The target is a PsbP-related protein from Deinococcus, or possibly one domain of it.

Target sequence: MPLHATRASVFLACVLLNLSAQAGATPFHDAELGFSFQPPSGWKKRAVAGARVAYLAPEQIGGHTPNLNLVVTTSPTPITAQVIREGLAGIRAGIPDMRNYSEKQVRVAGATAYLLSYDGAARGQSLHAEQLVLVKANRVYTLTGGAPSSLGGRYSPIFQKVFRSVRFTK

Starting nanobody, numbered sequentially along the chain: EVQLVESGGGLVQTGDSLRLSCAASGSTSGLYLMAWFRQAPGKQRELVARVNIGGRTDYADFAKVRFTISRDTAKQTVYLQMSSLRPEDTAVYYCAVWRGMLKYWGQGTQVTVSS

Structure prediction before any mutation:
Amino acid sequence: MPLHATRASVFLACVLLNLSAQAGATPFHDAELGFSFQPPSGWKKRAVAGARVAYLAPEQIGGHTPNLNLVVTTSPTPITAQVIREGLAGIRAGIPDMRNYSEKQVRVAGATAYLLSYDGAARGQSLHAEQLVLVKANRVYTLTGGAPSSLGGRYSPIFQKVFRSVRFTK
Amino acid sequence: EVQLVESGGGLVQTGDSLRLSCAASGSTSGLYLMAWFRQAPGKQRELVARVNIGGRTDYADFAKVRFTISRDTAKQTVYLQMSSLRPEDTAVYYCAVWRGMLKYWGQGTQVTVSS
């Protein structure tokens, strides 16, 4: 019954596509820190030196792979407002060709946080970066999303959704 | 997490040159700004020079002509070449690096310039 098998195969393919669309990304959870967030859907987890975790977009644009990473730094002393001001000044001074810098203090997951947005250069390419900087206890949690500057509008909503998903379980 | 070890300080004569080195170890991925500061007796600590990850340098006015900052990214090391040293350059010189939102300091190396 060749016509019957052909029609059944087309129907099954459509059903499988719908099931794949419902799968969500696995949350990142660090049990030691009690820190979690929801990574972008379809992005792949990768170990990167200096980062607690990194996620890479499946696409590459102009030799750049859009990404999101977490860096956690621990201070042996209390993290004061002056420490944070010096850190923000360091970012402004340390990123090549820094442009369009903005910062906003907010509360996220019960912690003081800073939302940063800026453009800069890396390896001859203009990149857009957005950062959520969280201060809790003696730690600073920095989530950074990066993409080509021309595509900042495309990726900013993806980064902001991740920032809104941050939770502390401790 | 980041340890900094300065070296190259010492006692020298007016007009001499010195090269300071600062090696970073530990969690050194993502060091994006490195700098030299100095503190003379009774003075506040002041920036001498800094270099960002892209190689752009900034100097204090007193350092622009006589001092050169550079970095070796493979060795995670920052250098300060000091030329035509003067007695007023006498200070403890401190290395600093930025990783994430935190700045890390070395313990300092003494430079003493005699007349």

All structures here are computed rather than measured, as is every judgment that a change strengthens, weakens or maintains binding.

The first mutant of the starting template has isoleucine in place of Leu33 in CDR1 and tyrosine in place of Leu102 in CDR3. Leu33 lies against the target's helical Gly90, Ala93 and Gly94, and Leu102 against its Thr73 and Ser75. Predicted binding is much weaker. No reliable binding geometry emerges, and neither swap can be singled out.

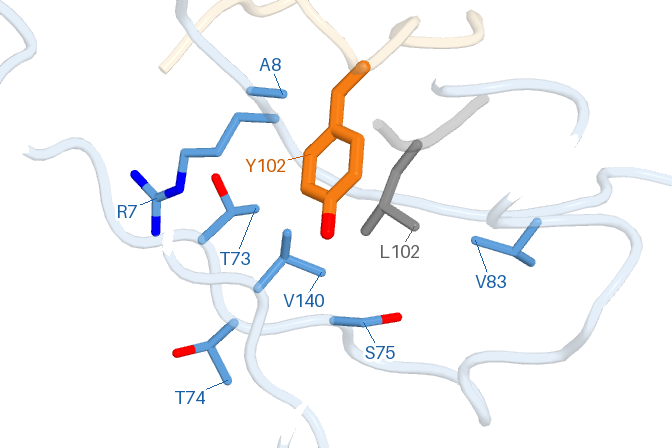
Tyrosine (orange) in place of Leu102 (gray), with target residues in blue, including Thr73, Ser75 and Val140. Each close-up shows one of several predicted models, with close polar atoms joined by dashes; the text goes by what most predictions agree on, which may be fewer bonds.

A second mutant puts tyrosine in place of Ser29, which touches the target's loop residue Ala49, and valine in place of Leu33. The pair is predicted to be severely damaging. Again the complex is uncertain, and the shared loss of Leu33 makes that position a suspect.

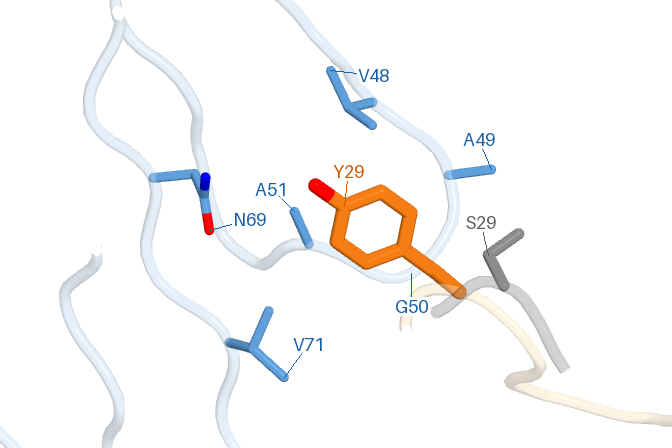
Tyrosine in place of Ser29, near target residues Val48 to Ala51, Asn69 and Val71.

Asparagine in place of Leu33 changes only that contact with the target's helix. It is expected to hurt greatly, and the mutant has no dependable placement. Glycine and alanine leave a shallow, largely nonpolar helix face, which probably suits leucine better than a polar amide.

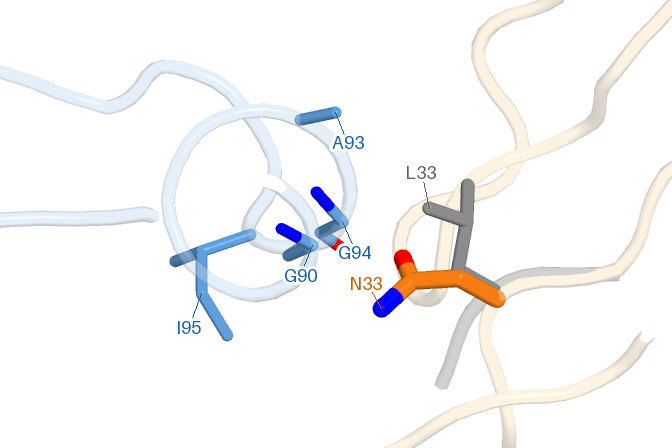
Asparagine in place of Leu33, overlaid on the template's pose beside target Gly90, Ala93 and Gly94.

Next come phenylalanine in place of Asn52 in CDR2 and threonine in place of Met101 in CDR3. Asn52 touches the target's Gly94, while Met101 reaches between helix and strands to its Gly87, Leu88, Ile91, Val133 and Val140. The swaps are predicted to diminish binding sharply, leaving the arrangement unresolved. Threonine's hydroxyl may suit this hydrophobic pocket poorly, although its effect is not isolated.

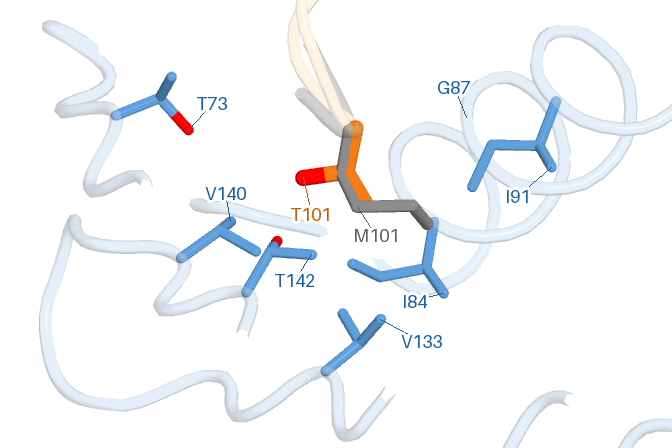
Threonine in place of Met101, overlaid on the template's pose near target Ile91, Val133 and Val140.

With phenylalanine in place of Leu102, the side chain beside the target's Thr73 and Ser75 becomes aromatic. Predicted binding is weaker. The ring keeps those neighbors and adds the target's Pro76, Ile79, Val83 and Val140, but the binder's Leu33 and Trp98 lose target Gly90, and its Met101 loses target Ile91. Accommodating the ring may pull the binder away from the helix.

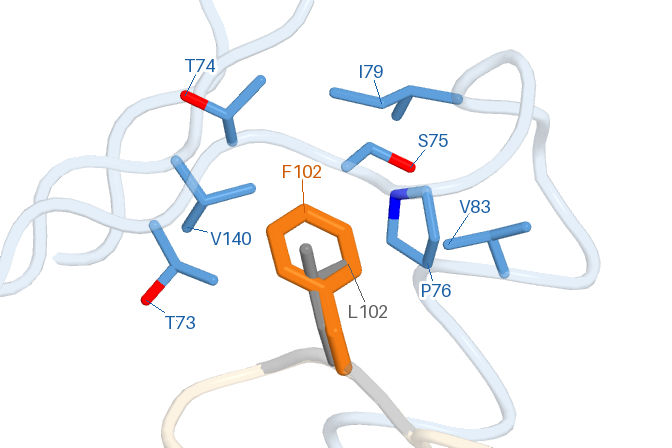
Phenylalanine in place of Leu102, among target Thr73, Ser75, Pro76, Ile79, Val83 and Val140.

Another mutant has histidine in place of both Arg50 and Gly54, CDR2 residues that only graze the target's Ala93 and Pro96, respectively. The combination is predicted to be highly damaging. It yields no trustworthy complex, and such faint original contacts do not explain why.

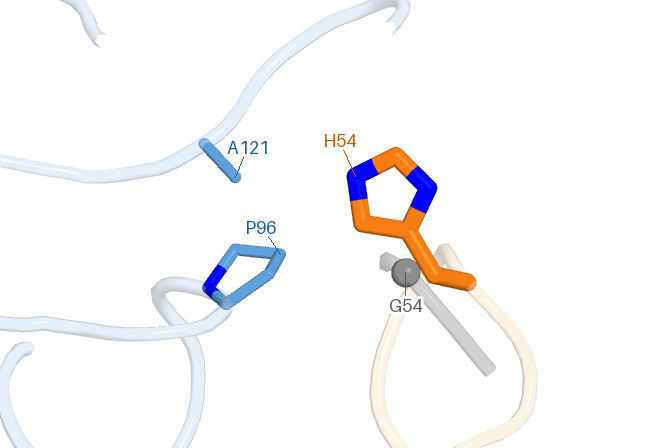
Histidine in place of Gly54, near target Pro96 and Ala121.

Isoleucine in place of Thr28, which has no consistent target contact, comes with leucine in place of Ile53, which rests on the target's Pro96. These swaps are predicted to be tolerated, without clear gain, so the template stays. Ile28 remains unengaged. Leu53 keeps the proline contact and forms a backbone hydrogen bond with target Gly94, suggesting that either aliphatic shape serves here.

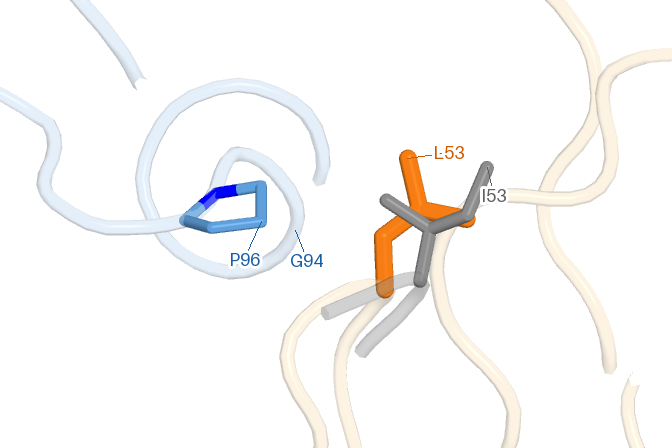
Leucine in place of Ile53, beside target Gly94 and Pro96.

Phenylalanine in place of Leu33 offers a larger hydrophobic group to the target's Gly90, Ala93 and Gly94. Predicted binding is far weaker, with no convincing geometry. Every replacement at this position has accompanied a large loss, so leucine's particular shape seems to matter as well as its hydrophobicity.

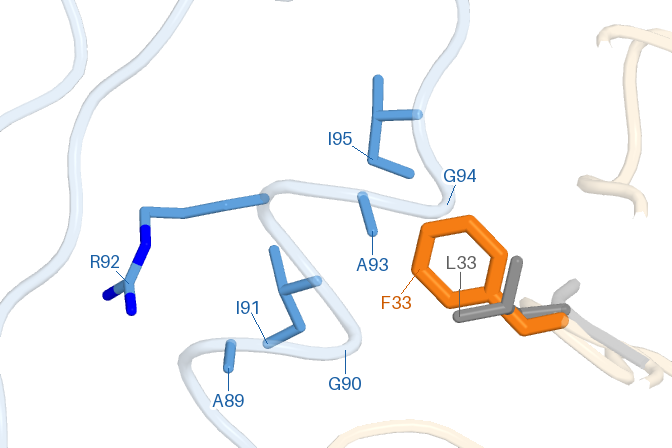
Phenylalanine in place of Leu33, overlaid on the template's pose along target residues Ala89 to Ile95.

The next mutant carries histidine in place of Tyr32, which covers the target's Gly90, Ile91 and Gly94, and glutamine in place of Asn52, also next to target Gly94. Together they are expected to hurt badly. The model cannot place this mutant reliably, and either swap could be disturbing the fit at the helix end.

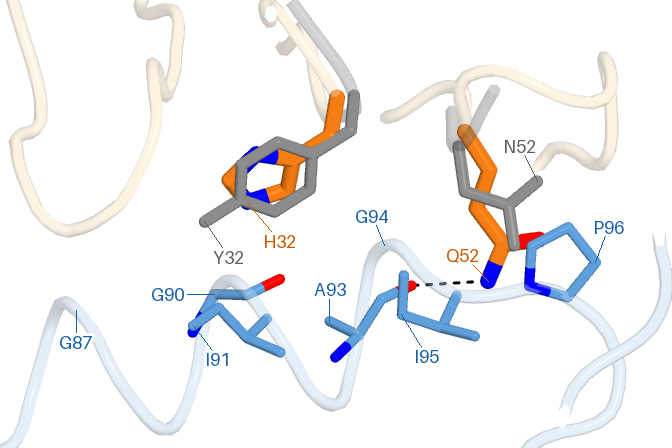
Histidine in place of Tyr32 and glutamine in place of Asn52, near target Gly90, Ile91 and Gly94.

Phenylalanine in place of Ser29, the neighbor of target Ala49, is paired with leucine in place of Gly100, which makes no lasting contact. This mutant is predicted to boost binding and becomes the template. Phe29 spreads across the target's Val48, Gly50, Ala51, Asn69 and Val71, and Leu100 meets its strand residues Val71 and Thr142. Burying this previously unused surface probably explains the gain, though the credit cannot be divided.

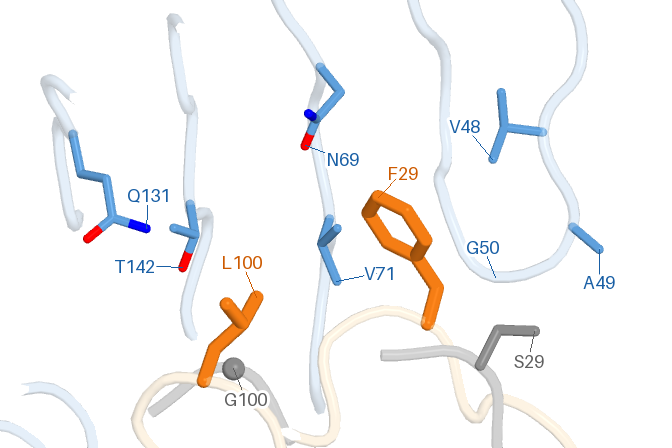
Phenylalanine in place of Ser29 and leucine in place of Gly100, near target Val48, Asn69, Val71 and Thr142.

In this template, Asn52 touches target Gly94 and hydrogen-bonds to the backbone of target Ala93, while Met101's pocket also includes target Ile84. A mutant with phenylalanine in place of Asn52 and valine in place of Met101 leaves predicted binding about the same and is not retained. Phe52 lies on target Ala93 and Gly94 without the hydrogen bond, and Val101 keeps the pocket contacts except Ile84 and Ile91. Valine resembles threonine in shape but is nonpolar, which may explain the contrast with the earlier pairing, although the templates also differ.

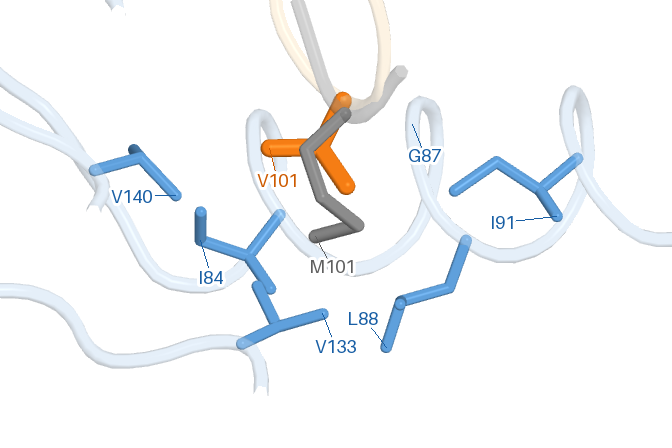
Valine in place of Met101, among target Gly87, Leu88, Val133 and Val140.

Histidine in place of Asn52 alters that same link to target Ala93 and Gly94 on its own. It is predicted to diminish binding greatly. His52 touches only Ala93 and lacks the hydrogen bond. Since Phe52 also lacked it in a tolerated mutant, that bond alone does not explain the loss.

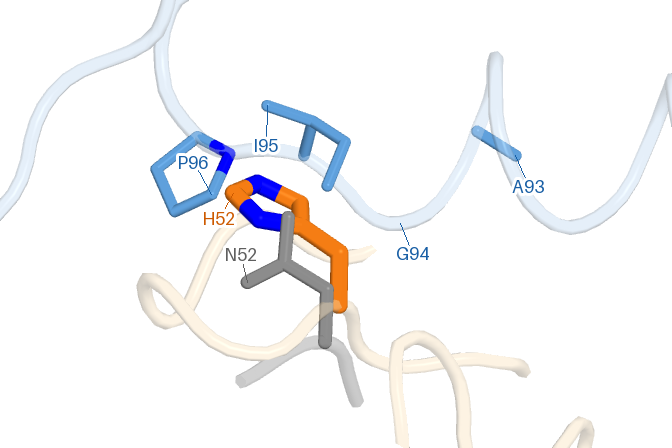
Histidine in place of Asn52, near target residues Ala93 to Pro96.

Lysine in place of Arg56, which has no regular target partner, accompanies leucine in place of the pocket residue Met101. The pair is predicted to be advantageous, and both swaps enter the template. Lys56 stays unengaged, Leu101 keeps the pocket contacts apart from target Ile91, and the binder's Trp98 gains a hydrogen bond to the backbone of target Glu86. Leucine may fill the pocket with less flexibility than methionine, but a contribution from Lys56 cannot be excluded.

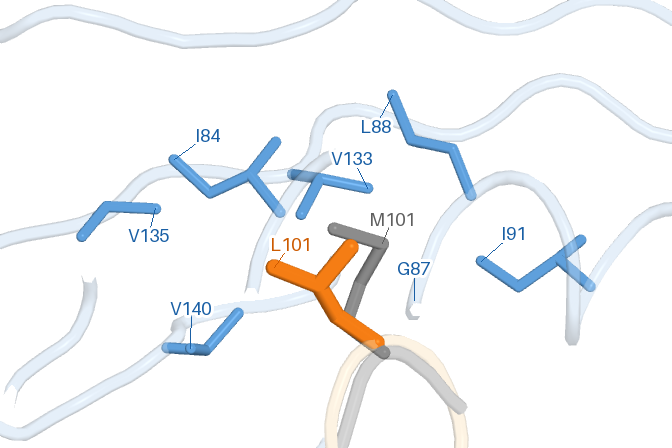
Leucine in place of Met101, surrounded by target Ile84, Gly87, Leu88, Val133 and Val140.

The following mutant has alanine in place of Arg99 and tyrosine in place of Leu101. Arg99 hydrogen-bonds to the backbone of target Gly50 and leans on target Thr73, while Leu101 occupies the pocket. Predicted binding is much weaker. Ala99 loses the bond and only brushes Thr73. Tyr101 extends to the target's Leu116 and Thr142 and hydrogen-bonds to its Gln131, but the binder's Phe29 loses target Val48 and Ala51. Removing the arginine anchor, crowding the pocket, or both may be responsible.

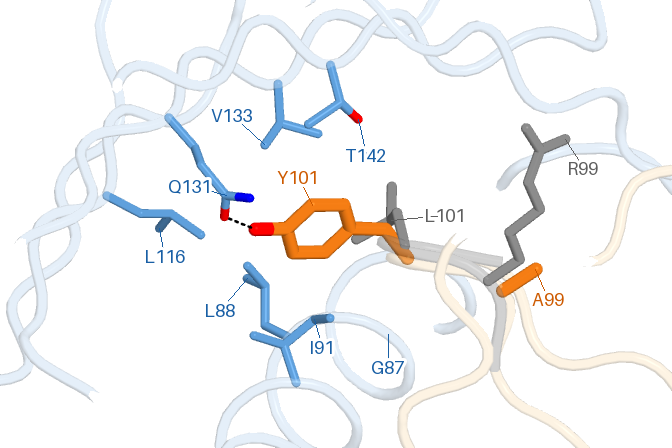
Alanine in place of Arg99 and tyrosine in place of Leu101, with target Leu88, Ile91, Leu116, Gln131 and Thr142.

Isoleucine in place of Tyr32 removes a ring that now touches the target's Ile91, Gly94 and Ile95 and hydrogen-bonds to its Gln131. The swap is expected to help and is carried forward. Ile32 keeps only Ile91 and Gly94, and the binder's Leu101 loses target Ile84, so the contacts do not account for the gain. A compact nonpolar group may simply sit more comfortably against the helix.

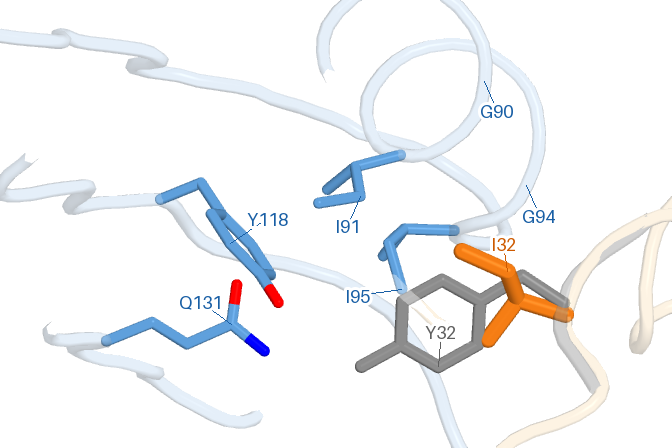
Isoleucine in place of Tyr32, near target Ile91, Gly94, Ile95 and Gln131.

Aspartate in place of Asn52, the hydrogen-bond partner of target Ala93, is combined with alanine in place of Leu100, which covers target Val71 and Thr142. This is predicted to be damaging. Asp52 touches target Gly94 and Pro96 but loses the bond, and Ala100 reaches only Thr142. Reduced strand coverage and a charge beside backbone carbonyls are both plausible costs.

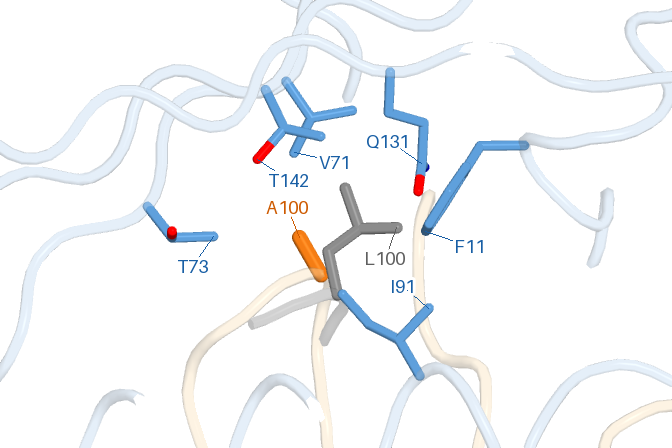
Alanine in place of Leu100, near target Val71 and Thr142.

A further mutant puts phenylalanine in place of Leu101, in the pocket, and methionine in place of Leu102, which now touches target Thr73, Thr74, Ser75 and Val140. Predicted binding is essentially unchanged, and the template stands. Phe101 adds target Ile84, whereas Met102 keeps only Thr73 and Ser75, and the binder's Tyr104 loses target Thr74 and Pro76. The pocket evidently accepts a nonpolar ring, with gains and losses perhaps canceling.

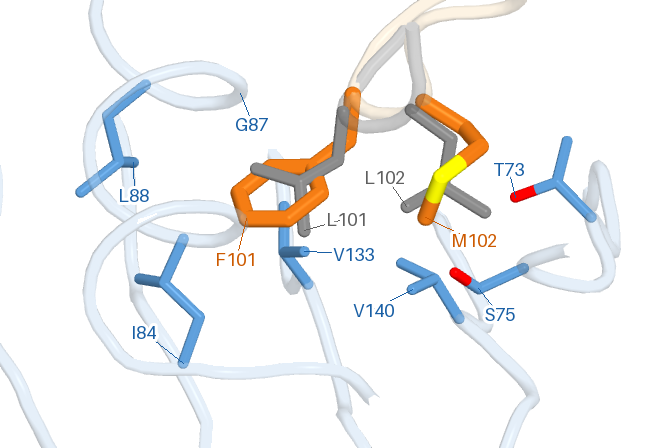
Phenylalanine in place of Leu101 and methionine in place of Leu102, near target Thr73, Ser75, Ile84 and Val140.

The best design overall carries Phe29, Ile32, Lys56, Leu100 and Leu101. Its interface is modeled with confidence, and its predicted binding is far stronger than that of the starting nanobody.

Final sequence: EVQLVESGGGLVQTGDSLRLSCAASGSTFGLILMAWFRQAPGKQRELVARVNIGGKTDYADFAKVRFTISRDTAKQTVYLQMSSLRPEDTAVYYCAVWRLLLKYWGQGTQVTVSS

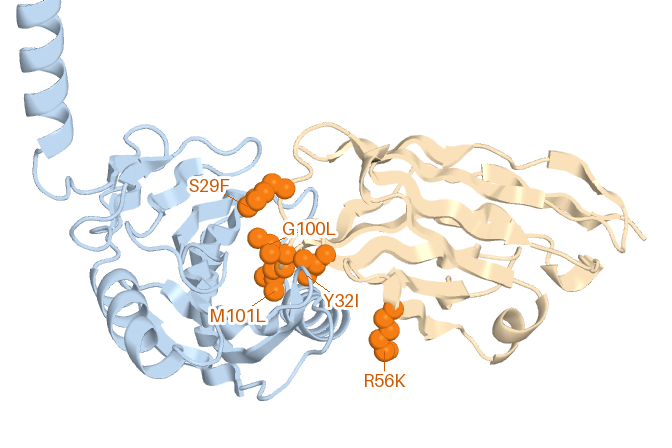
The final complex, with the target pale blue, the binder pale orange and side chains that differ from the start as orange spheres.

For this target, the predictions favor well-fitted nonpolar side chains across the helix and neighboring strands. On the binder, that means Leu33 and a compact Ile32 against the helix, Phe29 and Leu100 around target Val71, and isoleucine or leucine at 53 against target Pro96. Position 101 needs a hydrophobic residue for the pocket formed by target Leu88, Val133 and Val140. Leucine appears in the best design, while methionine, valine and phenylalanine also seem to fit.

The modeled polar anchors worth preserving are the binder's Asn52, Arg99 and Tyr104, which bond to the backbone of target Ala93, Gly50 and Thr74, respectively, and the salt bridge from its Lys103 to target Glu86. The predictions discourage replacing Leu33, or placing histidine at 52 or a ring at 102. Less certainly, because those swaps came in pairs, they also disfavor hydroxyl-bearing residues at 101, shortening Arg99 or Leu100, and histidines at 50 and 54.